Student: Which surface of the target does this minibinder cover? The target is a bacterial SCP orthologue domain-containing protein from Propionibacteriaceae, or possibly one domain of it.

Target sequence: MVVDLALEELATAERAAMTESVRALTQVLTERYPGRTIEVRIPPYAAVQVGALSAGPSHTRGTPPNVVEFAPETFWELATGRQSWQRAAASGTLTFSGVHAGETARMFPIVKIR

Starting binder: LKMTFSELIRELREEAEELEREGVDPKVVALLRFLADAVEALEPYPGGPGARRFAEFAERVLERIRRRR

In silico complex, binder last:
């Protein structure tokens, strides 16, 4: 017997799996690094706020925001230690801006698989 | 959640192996392997707000796949 999922059903399950895994991992980040200094974005799945180690104030109006944006696959690989920050940033699947956004590199890996 | 995280991880990986041997759509196999990896990554953080919810979601996907066999 062959397991068969409709393309729409499979795509929905894949999206839900990515959404829930990204949400769970970003929740670990916010618990470890509480604050509102850096916005961590993994479009379209999540956007959360974390605190920089340098303990700056929340984003000040009129200055560049501290933002880190990840491709979803890159976020997963960094979170699990299967890719380095330096390689991800060089490849363009991870981008960041603002004076504190680079501190985010020290938050990875989030978990250890195997 | 009916299974422990460890049981769920094992069941997801075993199902993925069986479906792969049967020649099932590689995306279904990859989904099951991704779910197992994600549950494993979250296992050390049982107090995390999303870990249990994710494990329950993974369990529902596994049950749905098994019912269609």
């Amino acid at each position: 017997m062959v397991v068969d999922l409709a393309l729409e059903e499979l795509a929905t399950a894949e999206r839900a799996a990515m959404t829930e895994s990204v949400r769970a991992l970003t929740q670990v980040l916010t618990e470890r690094y509480p604050g509102r200094t850096i916005e961590v974005r993994i479009p379209p799945y999540a956007a959360v706020q974390v605190g920089a180690l340098s303990a700056g104030p929340s984003h000040t109006r009129g200055t560049p925001p501290n933002v880190v944006e990840f491709a979803p696959e890159t976020f997963w690989e960094l979170a699990t230690g299967r890719q380095s920050w330096q390689r991800a940033a060089a490849s363009g699947t991870l981008t960041f801006s603002g004076v504190h956004a680079g501190e985010t590199a020290r938050m990875f890996p989030i978990v250890k698989i195997r | 959640l009916k299974m422990t995280f460890s049981e769920l991880i094992r069941e997801l990986r075993e199902e993925a192996e069986e479906l792969e041997r049967e020649g099932v759509d590689p995306k279904v196999v990859a989904l099951l392997r991704f779910l197992a990896d994600a549950v494993e990554a979250l296992e050390p953080y049982p107090g995390g707000p999303g870990a249990r919810r994710f494990a329950e979601f993974a369990e529902r996907v596994l049950e749905r796949i098994r019912r269609r066999r």

Tutor: It covers a largely helical face, rich in nonpolar side chains and dotted with charges, along with loops near both ends of the target chain. The binder's second and third helices supply most of the contacts. All structures and outcomes here are computed predictions, plausible but unconfirmed by measurement.

Student: What happens with binder mutations V24A, in the first loop, and K27R, in helix 2?

Tutor: This mutant scores above the start and becomes the working design, the basis for further mutations and comparisons. R27 keeps the lysine's contact with target L10 and adds a salt bridge to target E14, while position 24 only grazes the target's N-terminal segment either way. The new charge pair is a plausible cause, though the two mutations cannot be judged separately.

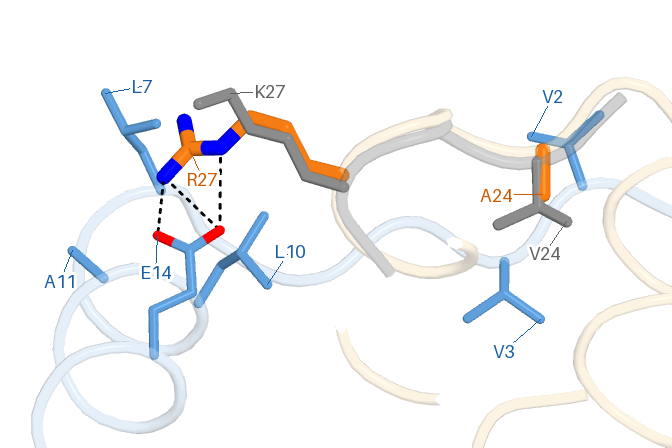
V24A and K27R near target V2, V3, L10 and E14, with old side chains gray, new ones orange and target residues blue. Here and below, any dashes link polar atoms that lie close in one sampled model; the text counts only contacts that most of the models share.

Student: What about D37S in helix 2?

Tutor: It scores below the working design, so D37 stays. The aspartate forms a salt bridge with target R82, whereas serine merely brushes target I113. A small, neutral side chain probably offers too little in return for the lost charge pair.

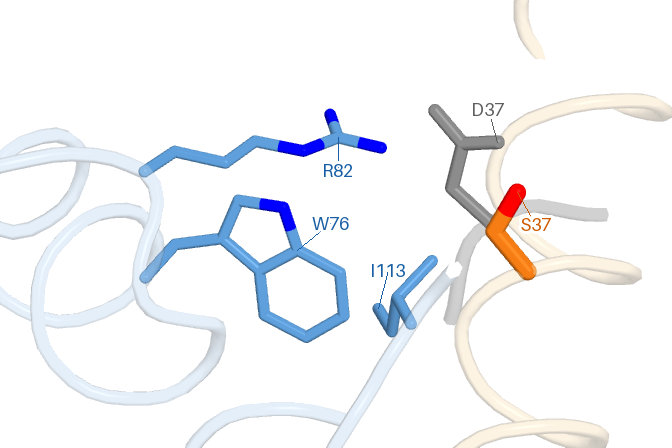
D37S beside target W76, R82 and I113.

Student: And G48N, in the loop between helices 2 and 3?

Tutor: That scores above the working design and is carried forward. Glycine has no lasting contact here. Asparagine rests against target Q27 and V28 and hydrogen bonds to target E31 and the Q27 backbone. Its amide likely helps fasten this loop to the target helix.

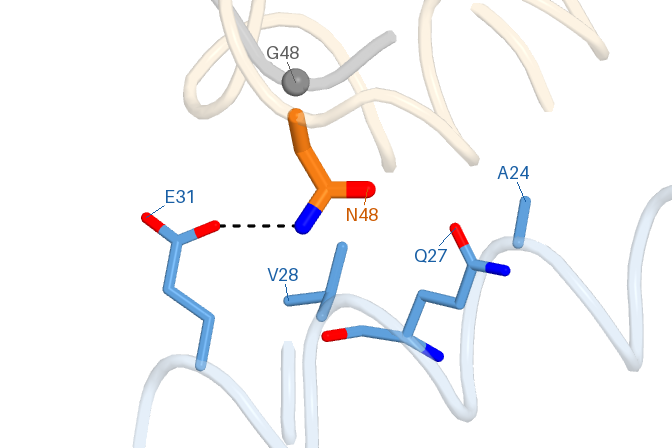
G48N with target Q27, V28 and E31.

Student: How does A41I in helix 2 fare?

Tutor: It scores about level with the working design, and alanine remains. Isoleucine extends the contact from target V111 to W76, T80 and I113. The patch accommodates a larger nonpolar group, but the added packing brings no evident benefit.

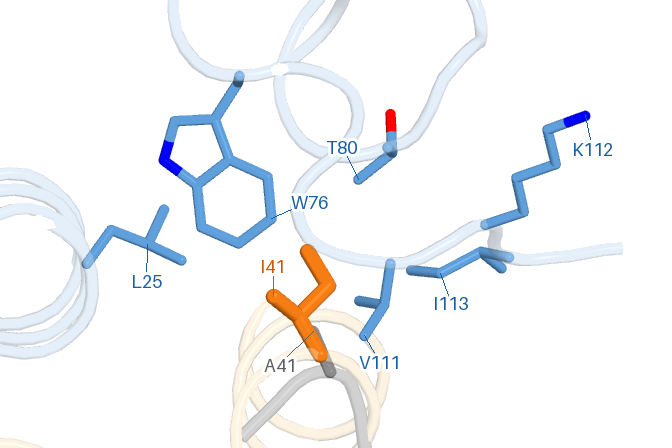
A41I among target W76, T80, V111 and I113.

Student: What does R68A do at the end of helix 3?

Tutor: The mutant scores above the working design and replaces it. Arginine's salt bridge to target E9 disappears, but alanine still touches target L5, lies against target D4, and bonds to the D4 backbone through its own backbone. Binder E22 and A24 also gain contact with target V2. Perhaps the smaller residue lets the target's N-terminal segment settle more comfortably.

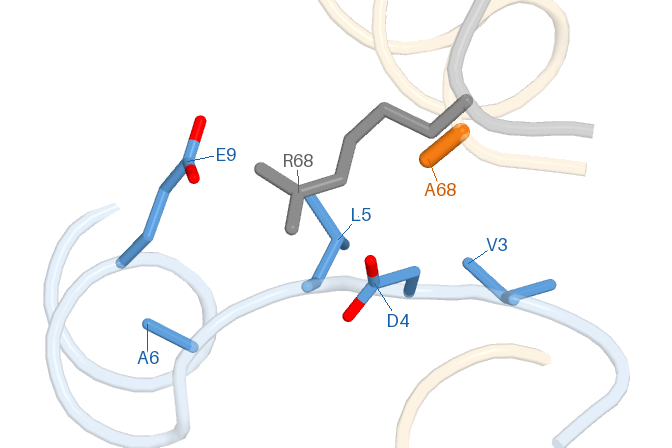
R68A near target D4, L5 and E9.

Student: Suppose R64I in helix 3 is combined with R69I at the binder's tip?

Tutor: Together they score below the working design, and both arginines stay. R64 touches target L5 and pairs with target E9, while R69 only skims target V2 and V3. Neither isoleucine holds a contact, and binder L19, E22 and A24 lose their packing on the target's N-terminal segment. Losing R64 seems the likelier cause, but this pair does not isolate it.

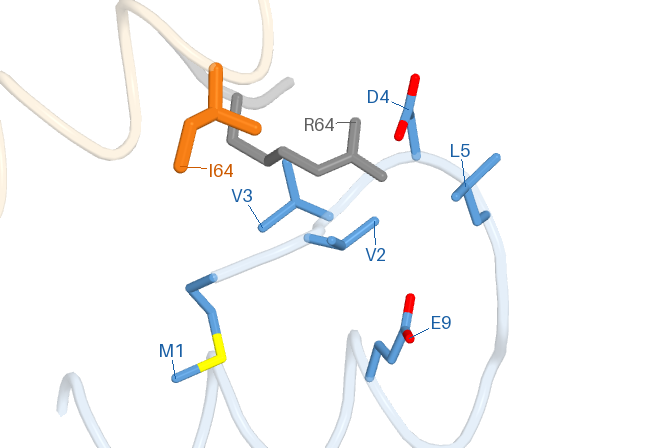
R64I with target L5, E9 and the N-terminal residues M1 to D4.

Student: What comes of L42Y in helix 2?

Tutor: It scores below the working design and is dropped. Tyrosine keeps leucine's contacts with target A24 and L25 and adds hydrogen bonds to target S21, but binder L31, F34 and D37 each lose some packing. Accommodating the hydroxyl may shift helix 2 at a cost the new bonds do not repay.

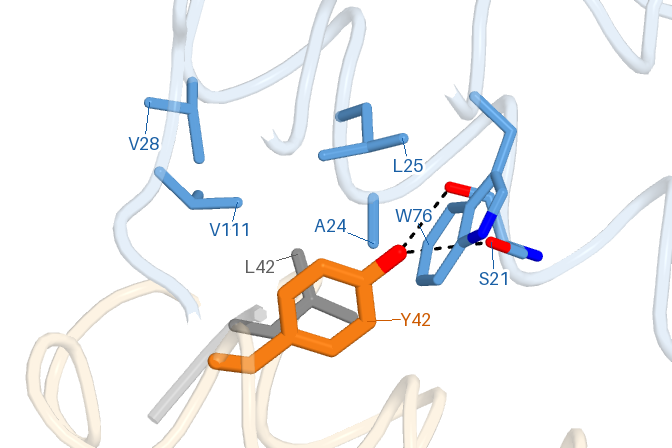
L42Y beside target S21, A24 and L25.

Student: And Y45E, in the second loop?

Tutor: This one scores below the working design, so tyrosine is retained. Y45 lies against target V28, R32 and I110, hydrogen bonding to R32 and the I110 backbone. Glutamate keeps the V28 contact and forms a salt bridge with R32, but no longer reaches I110. A complementary charge apparently cannot replace the broad ring and its hydroxyl.

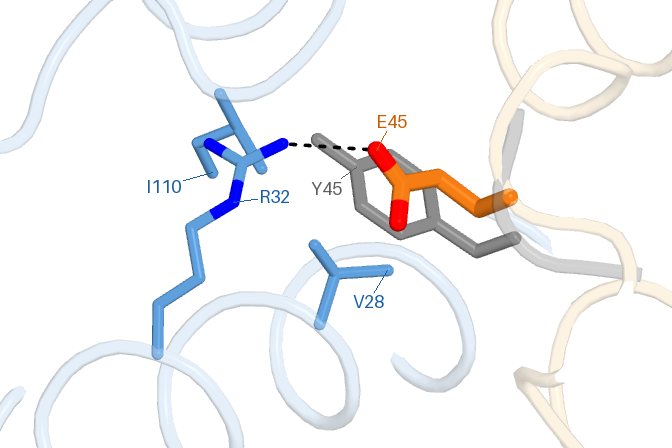
Y45E with target V28, R32 and I110.

Student: How about E40L in helix 2?

Tutor: The two score about the same, and E40 stays. Both side chains lean on target I113, which suggests that glutamate's carbon stem already supplies what that contact needs.

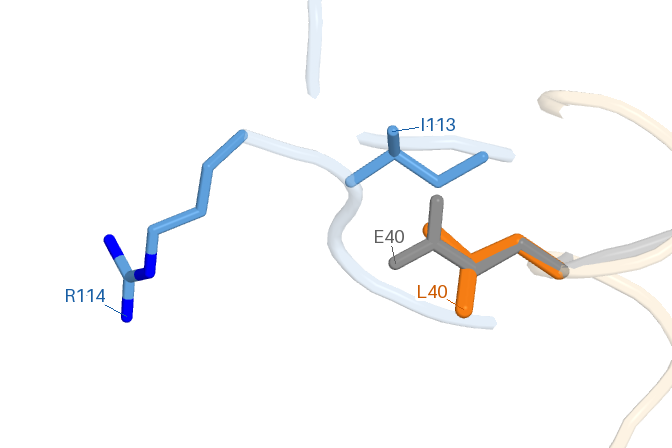
E40L near target I113 and R114.

Student: Back at binder position 37, what does D37Y give?

Tutor: It scores on a par with the working design and is not adopted. Tyrosine gives up the salt bridge to target R82 but keeps the contact with target I113, packs against target W76 and T80, and hydrogen bonds to T80. These gains may provide the compensation that serine lacks.

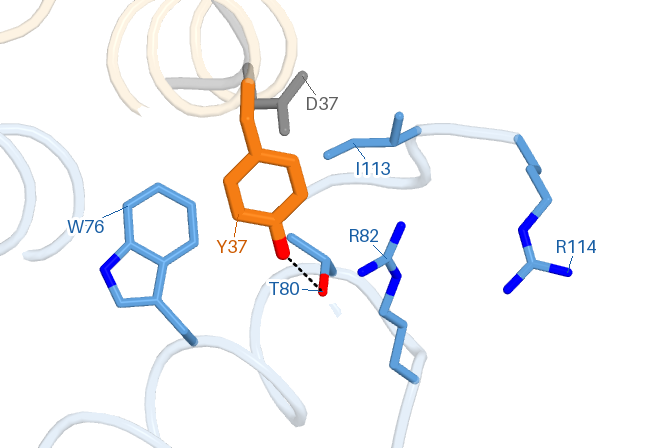
D37Y among target W76, T80, R82 and I113.

Student: And A41L?

Tutor: It scores roughly even with the working design, so alanine stays. A41 now makes only glancing contacts, whereas leucine packs against target L25, W76 and V111. Meanwhile binder D37 and E40 lose their hold on target I113, so gains and losses may cancel.

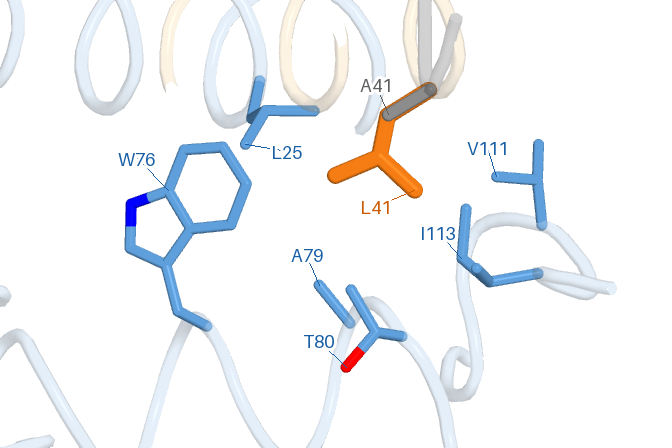
A41L with target L25, W76, V111 and I113.

Student: What does R13S do in helix 1?

Tutor: The mutant scores much like the working design, which keeps R13. Arginine sits near the similarly charged target R114, and serine makes no stable contact. Any repulsion relieved is presumably weak.

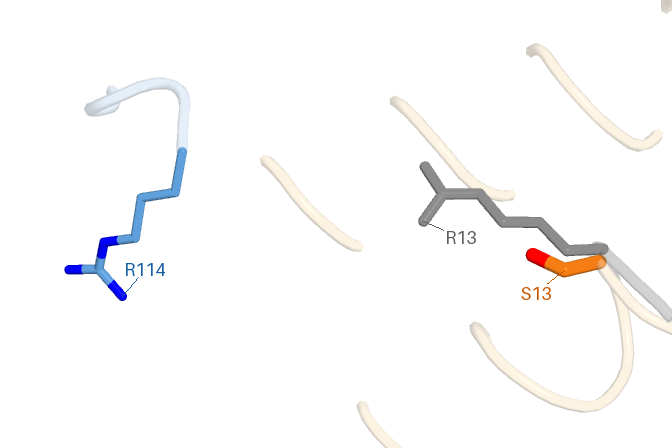
R13S near target R114.

Student: What about P46S in the second loop?

Tutor: It scores about level, and proline remains. Neither residue engages the target consistently, which fits a position with little direct role at the interface.

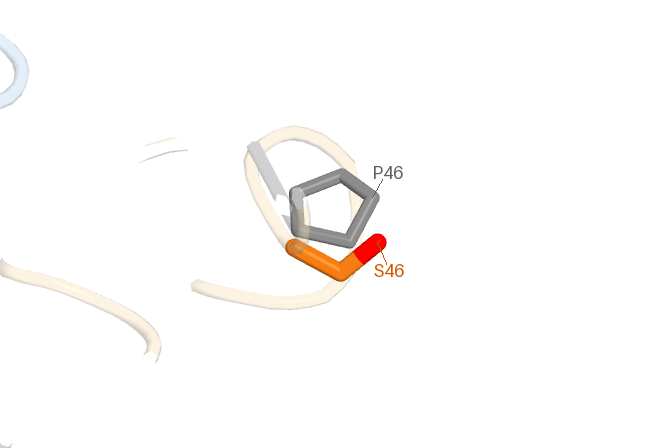
P46S, with no target residue near enough to be drawn.

Student: How does A38S in helix 2 turn out?

Tutor: It scores above the working design and is kept. Alanine only grazes target S21 and W76, while serine hydrogen bonds to W76. The hydroxyl likely gives the tryptophan's ring NH a partner while adding little bulk. Binder N48 loses its bond to the target Q27 backbone, apparently an affordable loss.

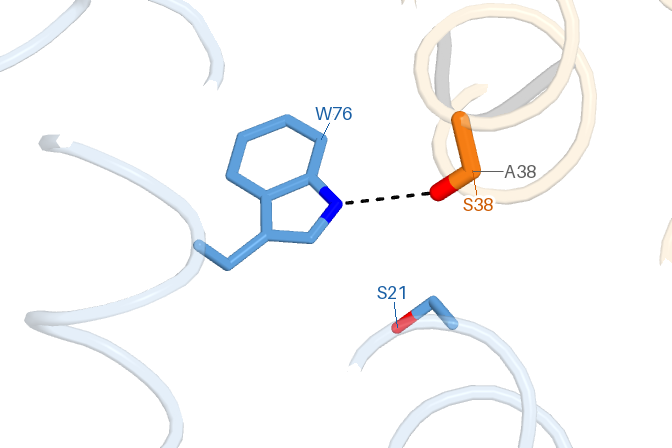
A38S beside target S21 and W76.

Student: And L42W?

Tutor: Tryptophan scores about the same as leucine, which stays. It keeps the contacts with target A24 and L25 and reaches target V28 and V111, but binder Y45 loses packing on target V28 and I110 and its hydrogen bond to target R32. That looks like an even trade, and suggests size alone does not explain the L42Y result.

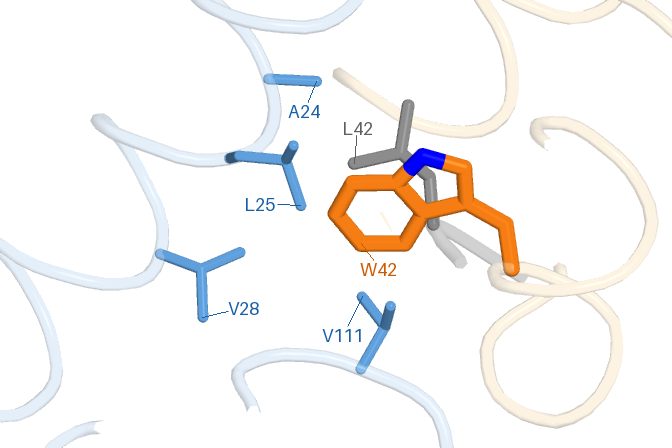
L42W among target A24, L25, V28 and V111.

Student: What happens with R69V at the binder's C-terminus?

Tutor: It scores level with the working design and is set aside. Valine trades arginine's faint contacts with target V2 and V3 for packing on target M1, and binder E22 and A24 also shift from V2 to M1. This tolerance adds to the suspicion that R64I is the costly half of the earlier pair.

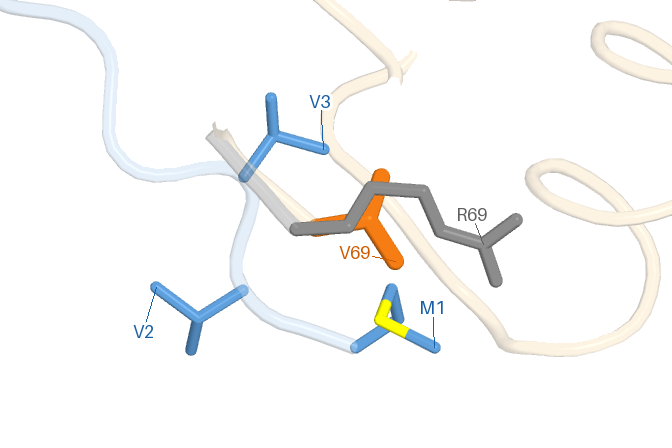
R69V near target M1, V2 and V3.

Student: What about L31R in helix 2 together with G47D in the second loop?

Tutor: This mutant scores far below the working design, and neither mutation is kept. Beforehand, L31 rests on target A13 and G47 has no persistent contact. The mutant cannot be placed reliably on the target, so its contacts are unknown. A long, charged arginine may fit poorly in leucine's nonpolar site, or the loop may need glycine's flexibility; the pair cannot distinguish these.

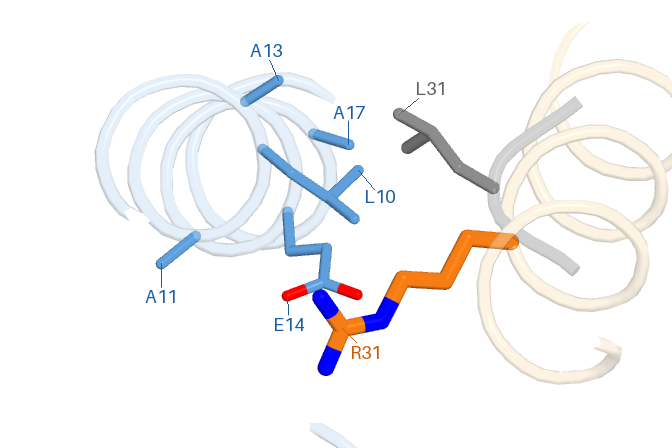
L31R laid onto the earlier design's pose, near target L10, A13, E14 and A17.

Student: Which design is best overall?

Tutor: The one carrying V24A, K27R, A38S, G48N and R68A. It scores far above the start, and its interface is predicted with confidence.

Final sequence: LKMTFSELIRELREEAEELEREGADPRVVALLRFLADSVEALEPYPGNPGARRFAEFAERVLERIRRAR

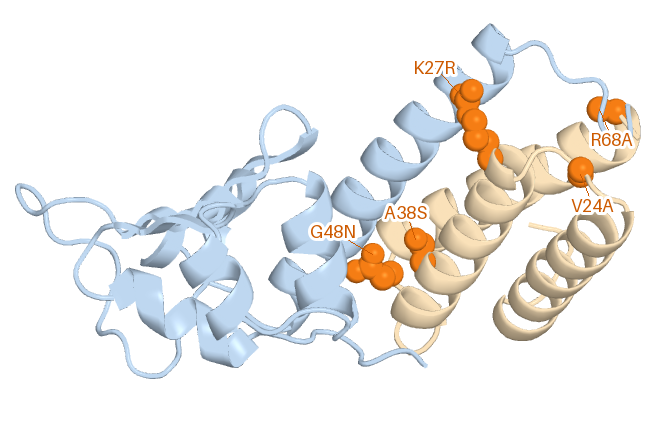
The final complex, with the target pale blue, the binder pale orange and side chains that differ from the start as orange spheres.

Student: So what does this target want from a binder?

Tutor: The predictions favor a nonpolar center, with binder L31 on target A13, L42 on target A24 and L25, and F34, F54 and F57 along the same target helix, although those phenylalanines are never varied. In the second loop they favor tyrosine at 45, spanning target V28, R32 and I110, and asparagine at 48, bonding to target E31. Small residues suit two binder sites: serine at 38, for target W76, and alanine at 68, against target D4.

Around that center, binder R27, D37 and R64 pair with target E14, R82 and E9, respectively, though tyrosine serves about as well at 37. Extra bulk at 41 brings no predicted gain. The changes to avoid are serine at 37, tyrosine at 42, glutamate at 45, R64I with R69I, and above all L31R with G47D.